Interviewer: The target is the IrrE N-terminal-like domain-containing protein from Gilvibacter, possibly just one domain of it.

Target sequence: MSDSSLSDSDFFERVLPFFEQIGIPYRLAPFAFNSFLPGVGLHKGQLWIDQSALVAVGDVLHEAGHYAVTEANKRAALGQEVLEDNPEIGGEEMTAMLWSYAVALHLAIPPEVVFHKQGYKGQADWILQRYAAADFFGLPLLRYFGMAHFPEEGPEFPKMKQWLRP

Starting binder sequence: PHGADLREFFKEADRIEKRLEKLQQKIKKLSKKINSTSDPKKKDKLKKKLKKTEGRFDRAKKDITGFNYQIEKVTYSHHKDK

Predicted structure:
């Protein structure tokens, strides 16, 4: 059997130490609160992960992205995200997606683990093709948040200036 | 809520992102000029211009937030198992 894909165990062996290094609080436990993605959600400022309920392990990075792009003084109040939220207030979706891509490259995780075929209405390949062409939707906001370098300040995206929004 | 809609949302978002990048560069340049200006009247004038530019940035951010919400709906909607 070819092992060109990343196992769930290998994914967590790379991702969880990284969360601890950068300061993303997480719990590996079943949870009863409603989450938008099966098996992963933000609740009371922590990332809850139920491995047995995950549809796709890369969704862990997607939800971590929403934590990461939230202002430091607001992260403790993070809870479950719902699509019924006011679109004028919510929606750092493109920055969370782009953050998760940067993490995948940083940890040598195939980006297809994050941008998987069960999500994105079948457009995961198209999104990855855009990123591969350096069409980084969300990058201006990551720069404004202080998480990515402006041009000429330092290494360009996908290298990050810092992993969490100040 | 289909694949074509997602591509169209990303294409429109690209146009708005280019506007955001221009505004970010202007904010950065204004912030540097404010820091190097000691005359209180000149400094206040620059701060007013910075606030106007930040207002334009906030409006463009709201435009792209609307597209982020549509992308989020396409990404997550209808496939939630709970």
């Amino acid at each position: 059997m070819s092992d060109s894909s990343l196992s769930d165990s290998d994914f967590f062996e790379r991702v969880l130490p990284f969360f601890e290094q950068i300061g993303i609080p997480y719990r590996l436990a079943p949870f009863a609160f409603n989450s938008f993605l099966p098996g992963v959600g933000l609740h009371k400022g922590q990332l809850w992960i139920d491995q047995s309920a995950l549809v796709a392990v890369g969704d862990v990075l997607h939800e971590a992205g929403h934590y990461a792009v939230t202002e430091a003084n607001k992260r403790a109040a993070l809870g479950q995200e719902v699509l019924e939220d006011n679109p004028e207030i919510g929606g750092e979706e493109m920055t969370a997606m782009l953050w998760s891509y940067a993490v995948a490259l940083h940890l040598a995780i195939p980006p297809e683990v994050v941008f998987h075929k069960q999500g994105y209405k079948g457009q995961a390949d198209w999104i990855l093709q855009r990123y591969a062409a350096a069409d980084f939707f969300g990058l201006p906001l990551l720069r404004y948040f202080g998480m990515a370098h402006f041009p000429e300040e330092g290494p360009e995206f996908p290298k990050m200036k810092q992993w969490l929004r100040p | 809520p289909h694949g074509a809609d997602l591509r169209e949302f990303f294409k429109e978002a690209d146009r708005i992102e280019k506007r955001l990048e221009k505004l970010q560069q202007k904010i950065k340049k204004l912030s540097k000029k404010i820091n190097s200006t000691s005359d209180p009247k000149k400094k206040d004038k620059l701060k007013k211009k910075l606030k106007k530019t930040e207002g334009r940035f906030d409006r463009a951010k709201k435009d792209i937030t609307g597209f982020n919400y549509q992308i989020e709906k396409v990404t997550y909607s209808h496939h939630k198992d709970k």

How does this 82-residue minibinder sit?

Designer: It lays two helices against the target. The first runs from the target's Gln123 and Trp126, past Phe137 and Pro140, to Phe150. The second crosses the target's Met94 and Glu93 and ends near Phe36 and His62. All structures and outcomes here are computed predictions, with no experimental confirmation.

Interviewer: What comes of changing the binder's Phe10 to Gln, Glu72 to Val and Lys73 to Glu?

Designer: Phe10 rests against the target's Met97, Trp126, Ile127 and Phe137. Glu72 lies by the like-charged target Glu93, and Lys73 has no regular partner. The variant underperforms badly in silico, with no reliable pose. Polar glutamine may suit that greasy patch poorly, though the substitutions cannot be separated.

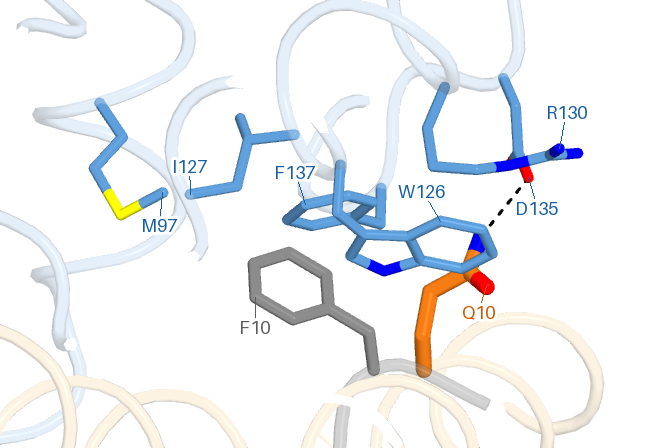
Phe10 to Gln near target Met97, Trp126, Ile127 and Phe137, with the old side chain gray, the new one orange and the target's residues blue. Each close-up shows one of several predicted models, with close polar atoms joined by dashes; the discussion ignores those that don't recur across predictions.

Interviewer: And Asp14 to Trp, Phe57 to Val and Lys73 to Val?

Designer: Asp14 touches the target's Phe137, Phe57 meets its Tyr144, and Lys73 is free. This variant underperforms the starting design in silico. No placement is dependable, so crowding by tryptophan or lost aromatic packing are only guesses.

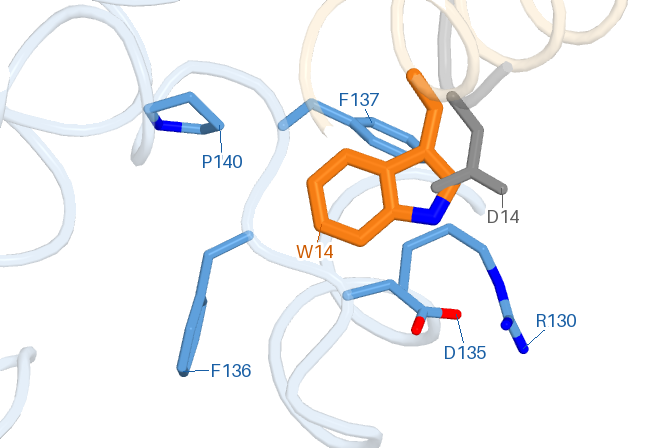
Asp14 to Trp, with target Arg130, Asp135 and Phe137.

Interviewer: What about Leu6 to Ser, Thr75 to Tyr and Lys82 to Phe?

Designer: Leu6 leans on the target's Gln123 and Thr75 on its Tyr120, while Lys82 makes no lasting contact. In silico, the combination underperforms. Its pose is uncertain; serine may offer too little surface, or tyrosine too much.

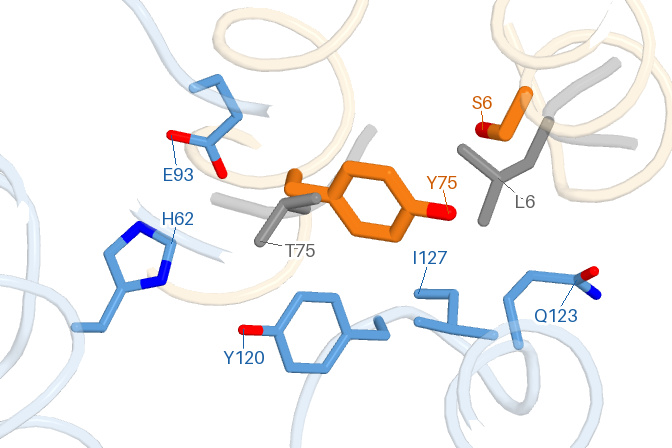
Thr75 to Tyr and Leu6 to Ser, with target Glu93, Tyr120 and Gln123.

Interviewer: Suppose we take Gly3 to Ser and Ala13 to Tyr.

Designer: Gly3 grazes the target's Gln123, and Ala13 touches its Met94. The pair outperforms the start in silico and becomes the current lead. Ser3 has no consistent partner, while Tyr13 stays on Met94, now joined by the binder's Phe10. The binder's Lys61 also loses an unfavorable approach to target Arg165. The ring may cover the methionine better, although serine could help by stabilizing the helix.

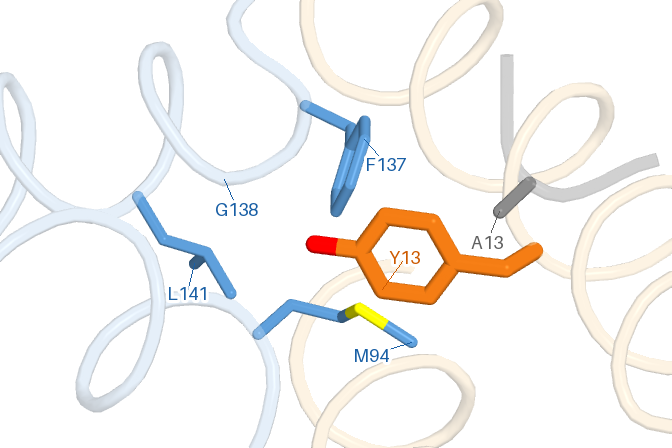
Ala13 to Tyr, with target Met94, Phe137 and Leu141.

Interviewer: How do Asp14 to Asn and Tyr76 to Phe fare?

Designer: In the current lead, Asp14 forms a salt bridge with the target's Arg130. Tyr76 nestles among target Phe36, Leu37, His62 and Tyr120, hydrogen-bonding to the last. The variant underperforms by a wide margin in silico and finds no trustworthy pose. Shapes hardly change, so the missing charge or hydroxyl probably matters.

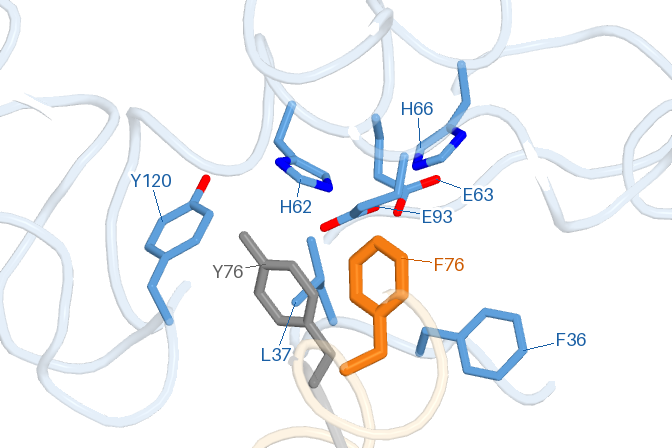
Tyr76 to Phe, with target Phe36, Leu37, His62 and Tyr120.

Interviewer: And Leu6 to Phe with Phe10 to Met?

Designer: Leu6 contacts the target's Gln123, and Phe10 its Met94, Trp126 and Phe137. This variant outperforms the current lead in silico, so both substitutions stay. Phe6 now reaches Trp126 and Ile127 as well, and Met10 keeps the old ring's partners. Together they plausibly cover more hydrophobic surface, with flexible methionine accommodating its larger neighbor.

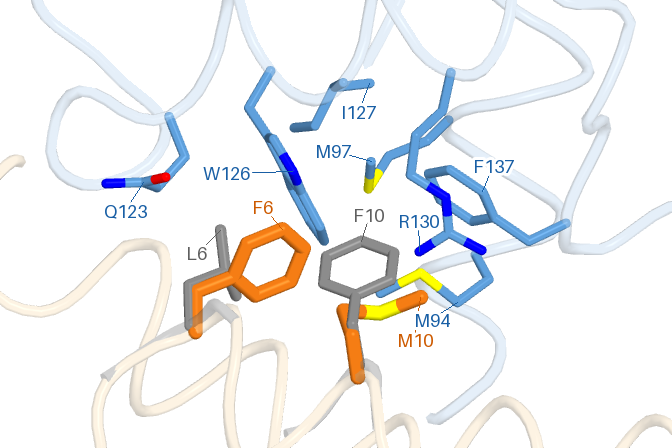
Phe10 to Met and Leu6 to Phe, with target Met94, Gln123, Trp126, Ile127 and Phe137.

Interviewer: What happens with Asp14 to Pro, Glu17 to Arg and Tyr76 to Asp?

Designer: Asp14 pairs with the target's Arg130. Glu17 lies on target Phe137 and Pro140 and hydrogen-bonds to the Gly138 backbone. Tyr76 now bonds to both His62 and Tyr120 of the target. The set underperforms severely in silico, leaving no credible pose. Proline may disrupt the helix, arginine reverses a charge, and aspartate would face an acidic region.

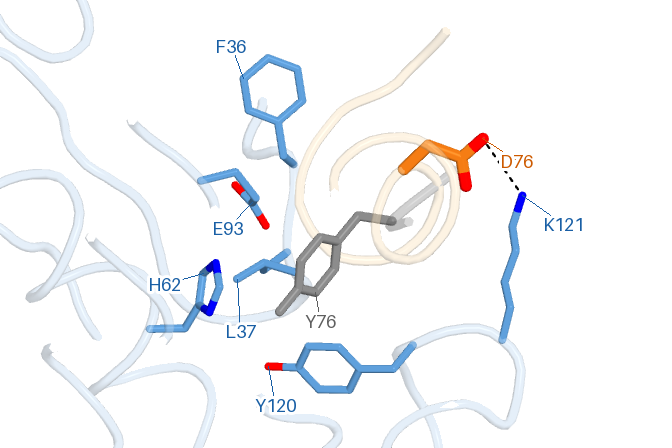
Tyr76 to Asp, with target Phe36, His62, Glu93 and Tyr120.

Interviewer: How about Glu17 to Ile and Glu72 to Met?

Designer: Glu17 holds the target's Gly138 backbone, and Glu72 still sits against its Glu93. In silico, this variant underperforms heavily. The binder shifts: Ile17 meets target Pro140 and Leu141, Met72 only brushes Gly90, and Asp14 loses its salt bridge. Isoleucine's side chain cannot hydrogen-bond, which may loosen the first helix.

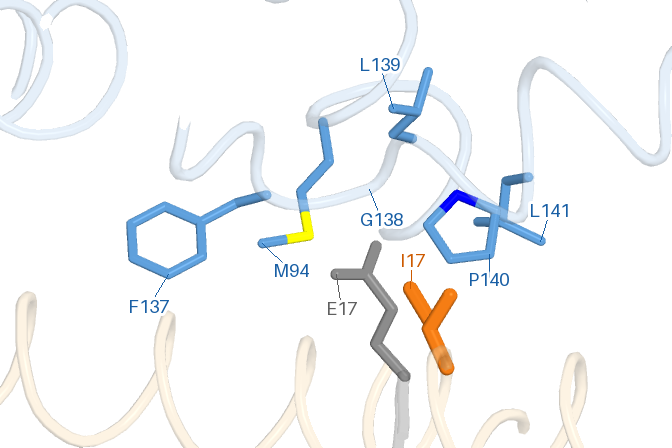
Glu17 to Ile, with target Phe137, Gly138, Pro140 and Leu141.

Interviewer: And Tyr13 to Gln with Glu21 to Arg?

Designer: Tyr13 covers the target's Met94, and Glu21 touches its Pro140. The result greatly underperforms in silico, without a convincing pose. Losing the ring could hurt, as could placing a positive charge near the target's Arg143.

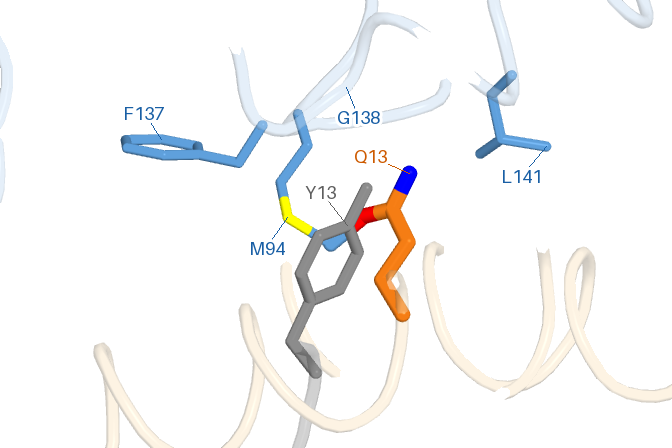
Tyr13 to Gln, with target Met94, Phe137 and Leu141.

Interviewer: What do Asp14 to Glu and Glu72 to Gly do?

Designer: The original residues face the target's Arg130 and Glu93, respectively. The variant underperforms sharply in silico. Glu14 misses the salt bridge, lying on target Phe137 near the like-charged Asp135, while Gly72 scarcely reaches Glu93. Length seems to matter at 14, and glycine may also weaken the second helix.

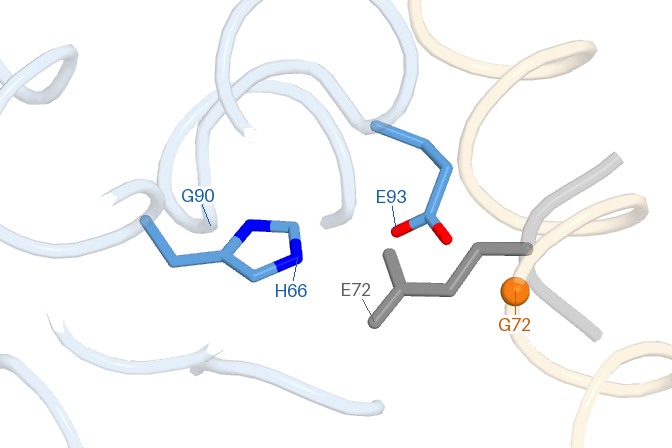
Glu72 to Gly, with target His66, Gly90 and Glu93.

Interviewer: Consider Glu21 to Leu, Gly66 to Leu and Glu72 to Leu.

Designer: Glu21 meets the target's Pro140, Gly66 skims its Pro87, and Glu72 contacts its Glu93. Together they underperform the current lead substantially in silico. The leucines rest on those same partners, but the binder's Lys28 leaves target Phe150, Thr75 leaves Tyr120, and Tyr76 loses its bond to His62. Added bulk may disturb the seating, though the contacts identify no single cause.

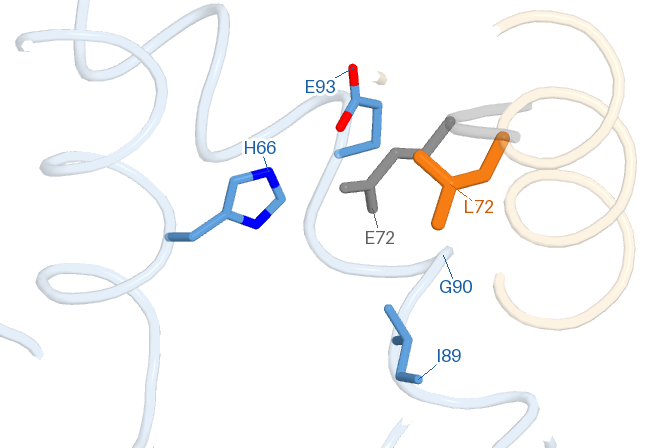
Glu72 to Leu, with target His66, Gly90 and Glu93.

Interviewer: What about Glu17 to Trp with Tyr76 to Phe?

Designer: Both old side chains make hydrogen bonds to the target, Glu17 with Gly138 and Tyr76 with His62 and Tyr120. This pair underperforms in silico. The pose moves, putting Trp17 on target Pro140, Leu141 and Tyr144, while Phe76 parts from Phe36 and Leu37. Those hydrogen bonds and Asp14's salt bridge disappear, and the new packing apparently cannot compensate.

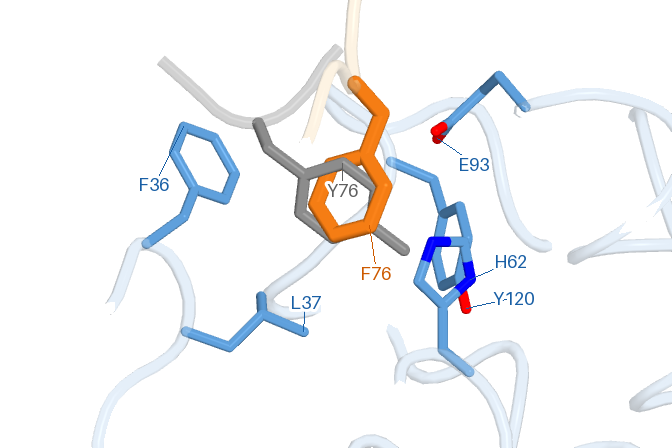
Tyr76 to Phe, with target Phe36, Leu37, His62 and Tyr120.

Interviewer: And Tyr69 to Arg, Tyr76 to Arg and Lys82 to Asn?

Designer: Tyr69 lies on the target's Asp85 and Pro87, bonding to the Asp85 backbone. Tyr76 occupies its site by His62, and Lys82 is unengaged. The variant outperforms in silico and takes over as the current lead. Arg69 bonds to the Pro87 backbone, Arg76 forms a salt bridge with target Glu63 beside Phe36 and His66, and Asn82 remains free. The binder's Thr75 gains a hydrogen bond to Glu93. Positive charge probably suits this acidic region, though neither arginine is tested alone.

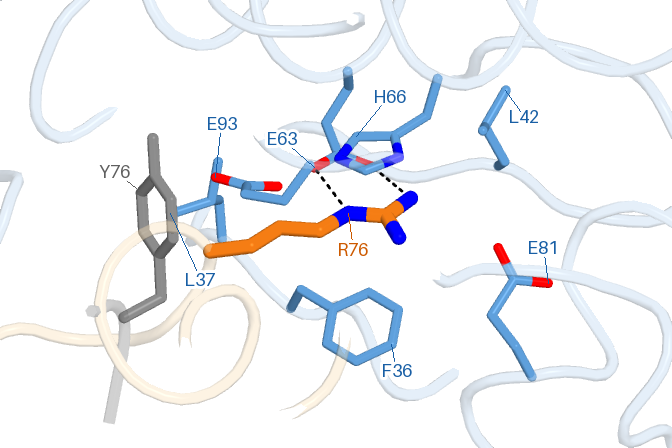
Tyr76 to Arg, with target Phe36, Glu63, His66 and Glu93.

Interviewer: How do Glu17 to Asp and His79 to Arg compare?

Designer: Glu17 still bonds to the target's Gly138, and His79 has slight contact with its Lys121. In silico the variant is about level with the current lead, which stays. Asp17 keeps the bond and the packing on Phe137 and Pro140, while Arg79 touches target Pro38. Either acid appears workable at 17.

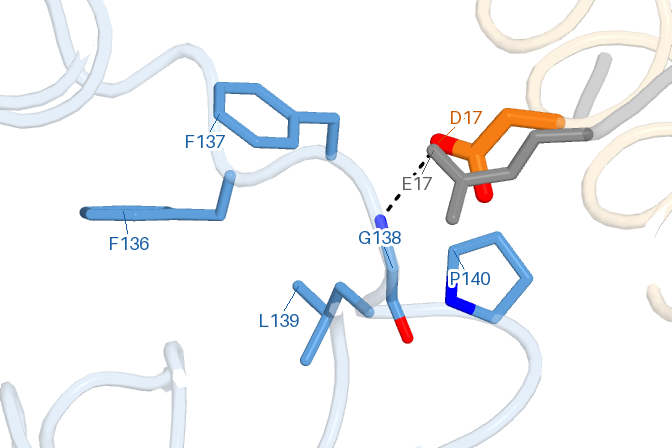
Glu17 to Asp, with target Phe137, Gly138 and Pro140.

Interviewer: And Ser77 to Gln with His79 to Arg?

Designer: Ser77 lightly touches the target's Phe36 and Leu37, and His79 its Lys121. This one underperforms markedly in silico. Both new side chains only graze target loops, while the binder loses Asp14's salt bridge and Arg69's bond to Pro87. Arg79 was tolerated alongside Asp17, so Gln77 or the pairing is suspect, but local contacts hardly explain the drop.

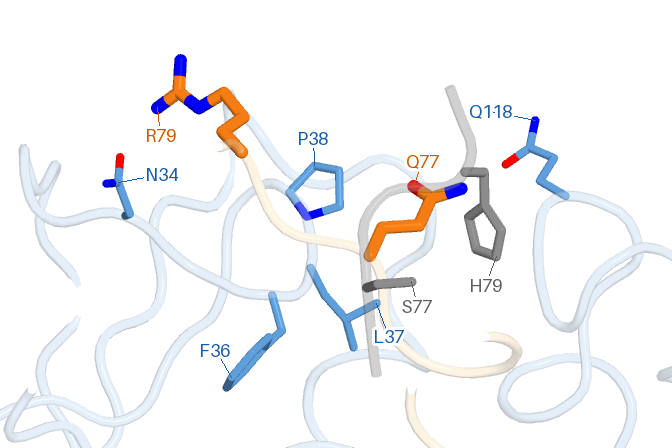
His79 to Arg and Ser77 to Gln, with the old binder laid onto the new pose, near target Asn34, Leu37, Pro38 and Gln118.

Interviewer: What follows from Leu20 to Phe and Gln24 to Leu?

Designer: Leu20 contacts the target's Leu141. Gln24 touches its Phe150 and bonds to the Pro140 backbone. The variant outperforms the current lead in silico, and both substitutions are kept. Phe20 spans target Pro140, Leu141 and Tyr144, and Leu24 joins Tyr144 and Phe150. Broader nonpolar packing seems to outweigh the lost hydrogen bond.

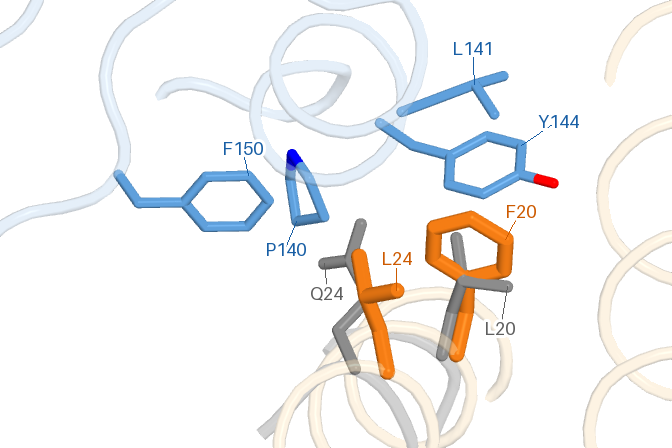
Leu20 to Phe and Gln24 to Leu, with target Pro140, Leu141, Tyr144 and Phe150.

Interviewer: Which design is best overall?

Designer: That one. It far outperforms the start in silico, with a confidently predicted interface, and carries Ser3, Phe6, Met10, Tyr13, Phe20, Leu24, Arg69, Arg76 and Asn82.

Final binder sequence: PHSADFREFMKEYDRIEKRFEKLLQKIKKLSKKINSTSDPKKKDKLKKKLKKTEGRFDRAKKDITGFNRQIEKVTRSHHKDN

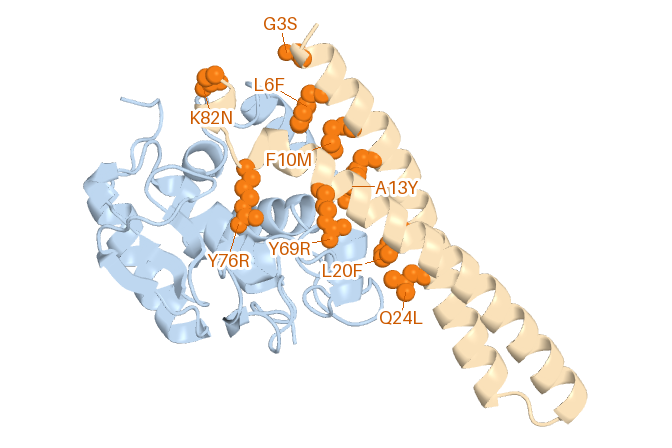
The whole final complex, with the target pale blue, the binder pale orange and side chains that differ from the start as orange spheres.

Interviewer: So what does this target want from a binder?

Designer: The predictions favor large hydrophobic or aromatic side chains along the first helix: binder positions 6, 10 and 13 over the target's Trp126, Phe137 and Met94, and 20 and 24 over its Pro140, Tyr144 and Phe150. Between those patches, they favor Asp14 for target Arg130 and an acid at 17 for the Gly138 backbone. On the second helix, they favor arginines at 69 and 76, meeting the target's Pro87 backbone and Glu63.

Because substitutions come in groups, the cautions are tentative. Avoid small or polar replacements on the hydrophobic patches, greasy residues at 17, and phenylalanine or aspartate at 76. Leave Asp14 and Glu21 in place, and Glu72 too: despite its like-charged neighbor, every variant replacing it underperforms in silico.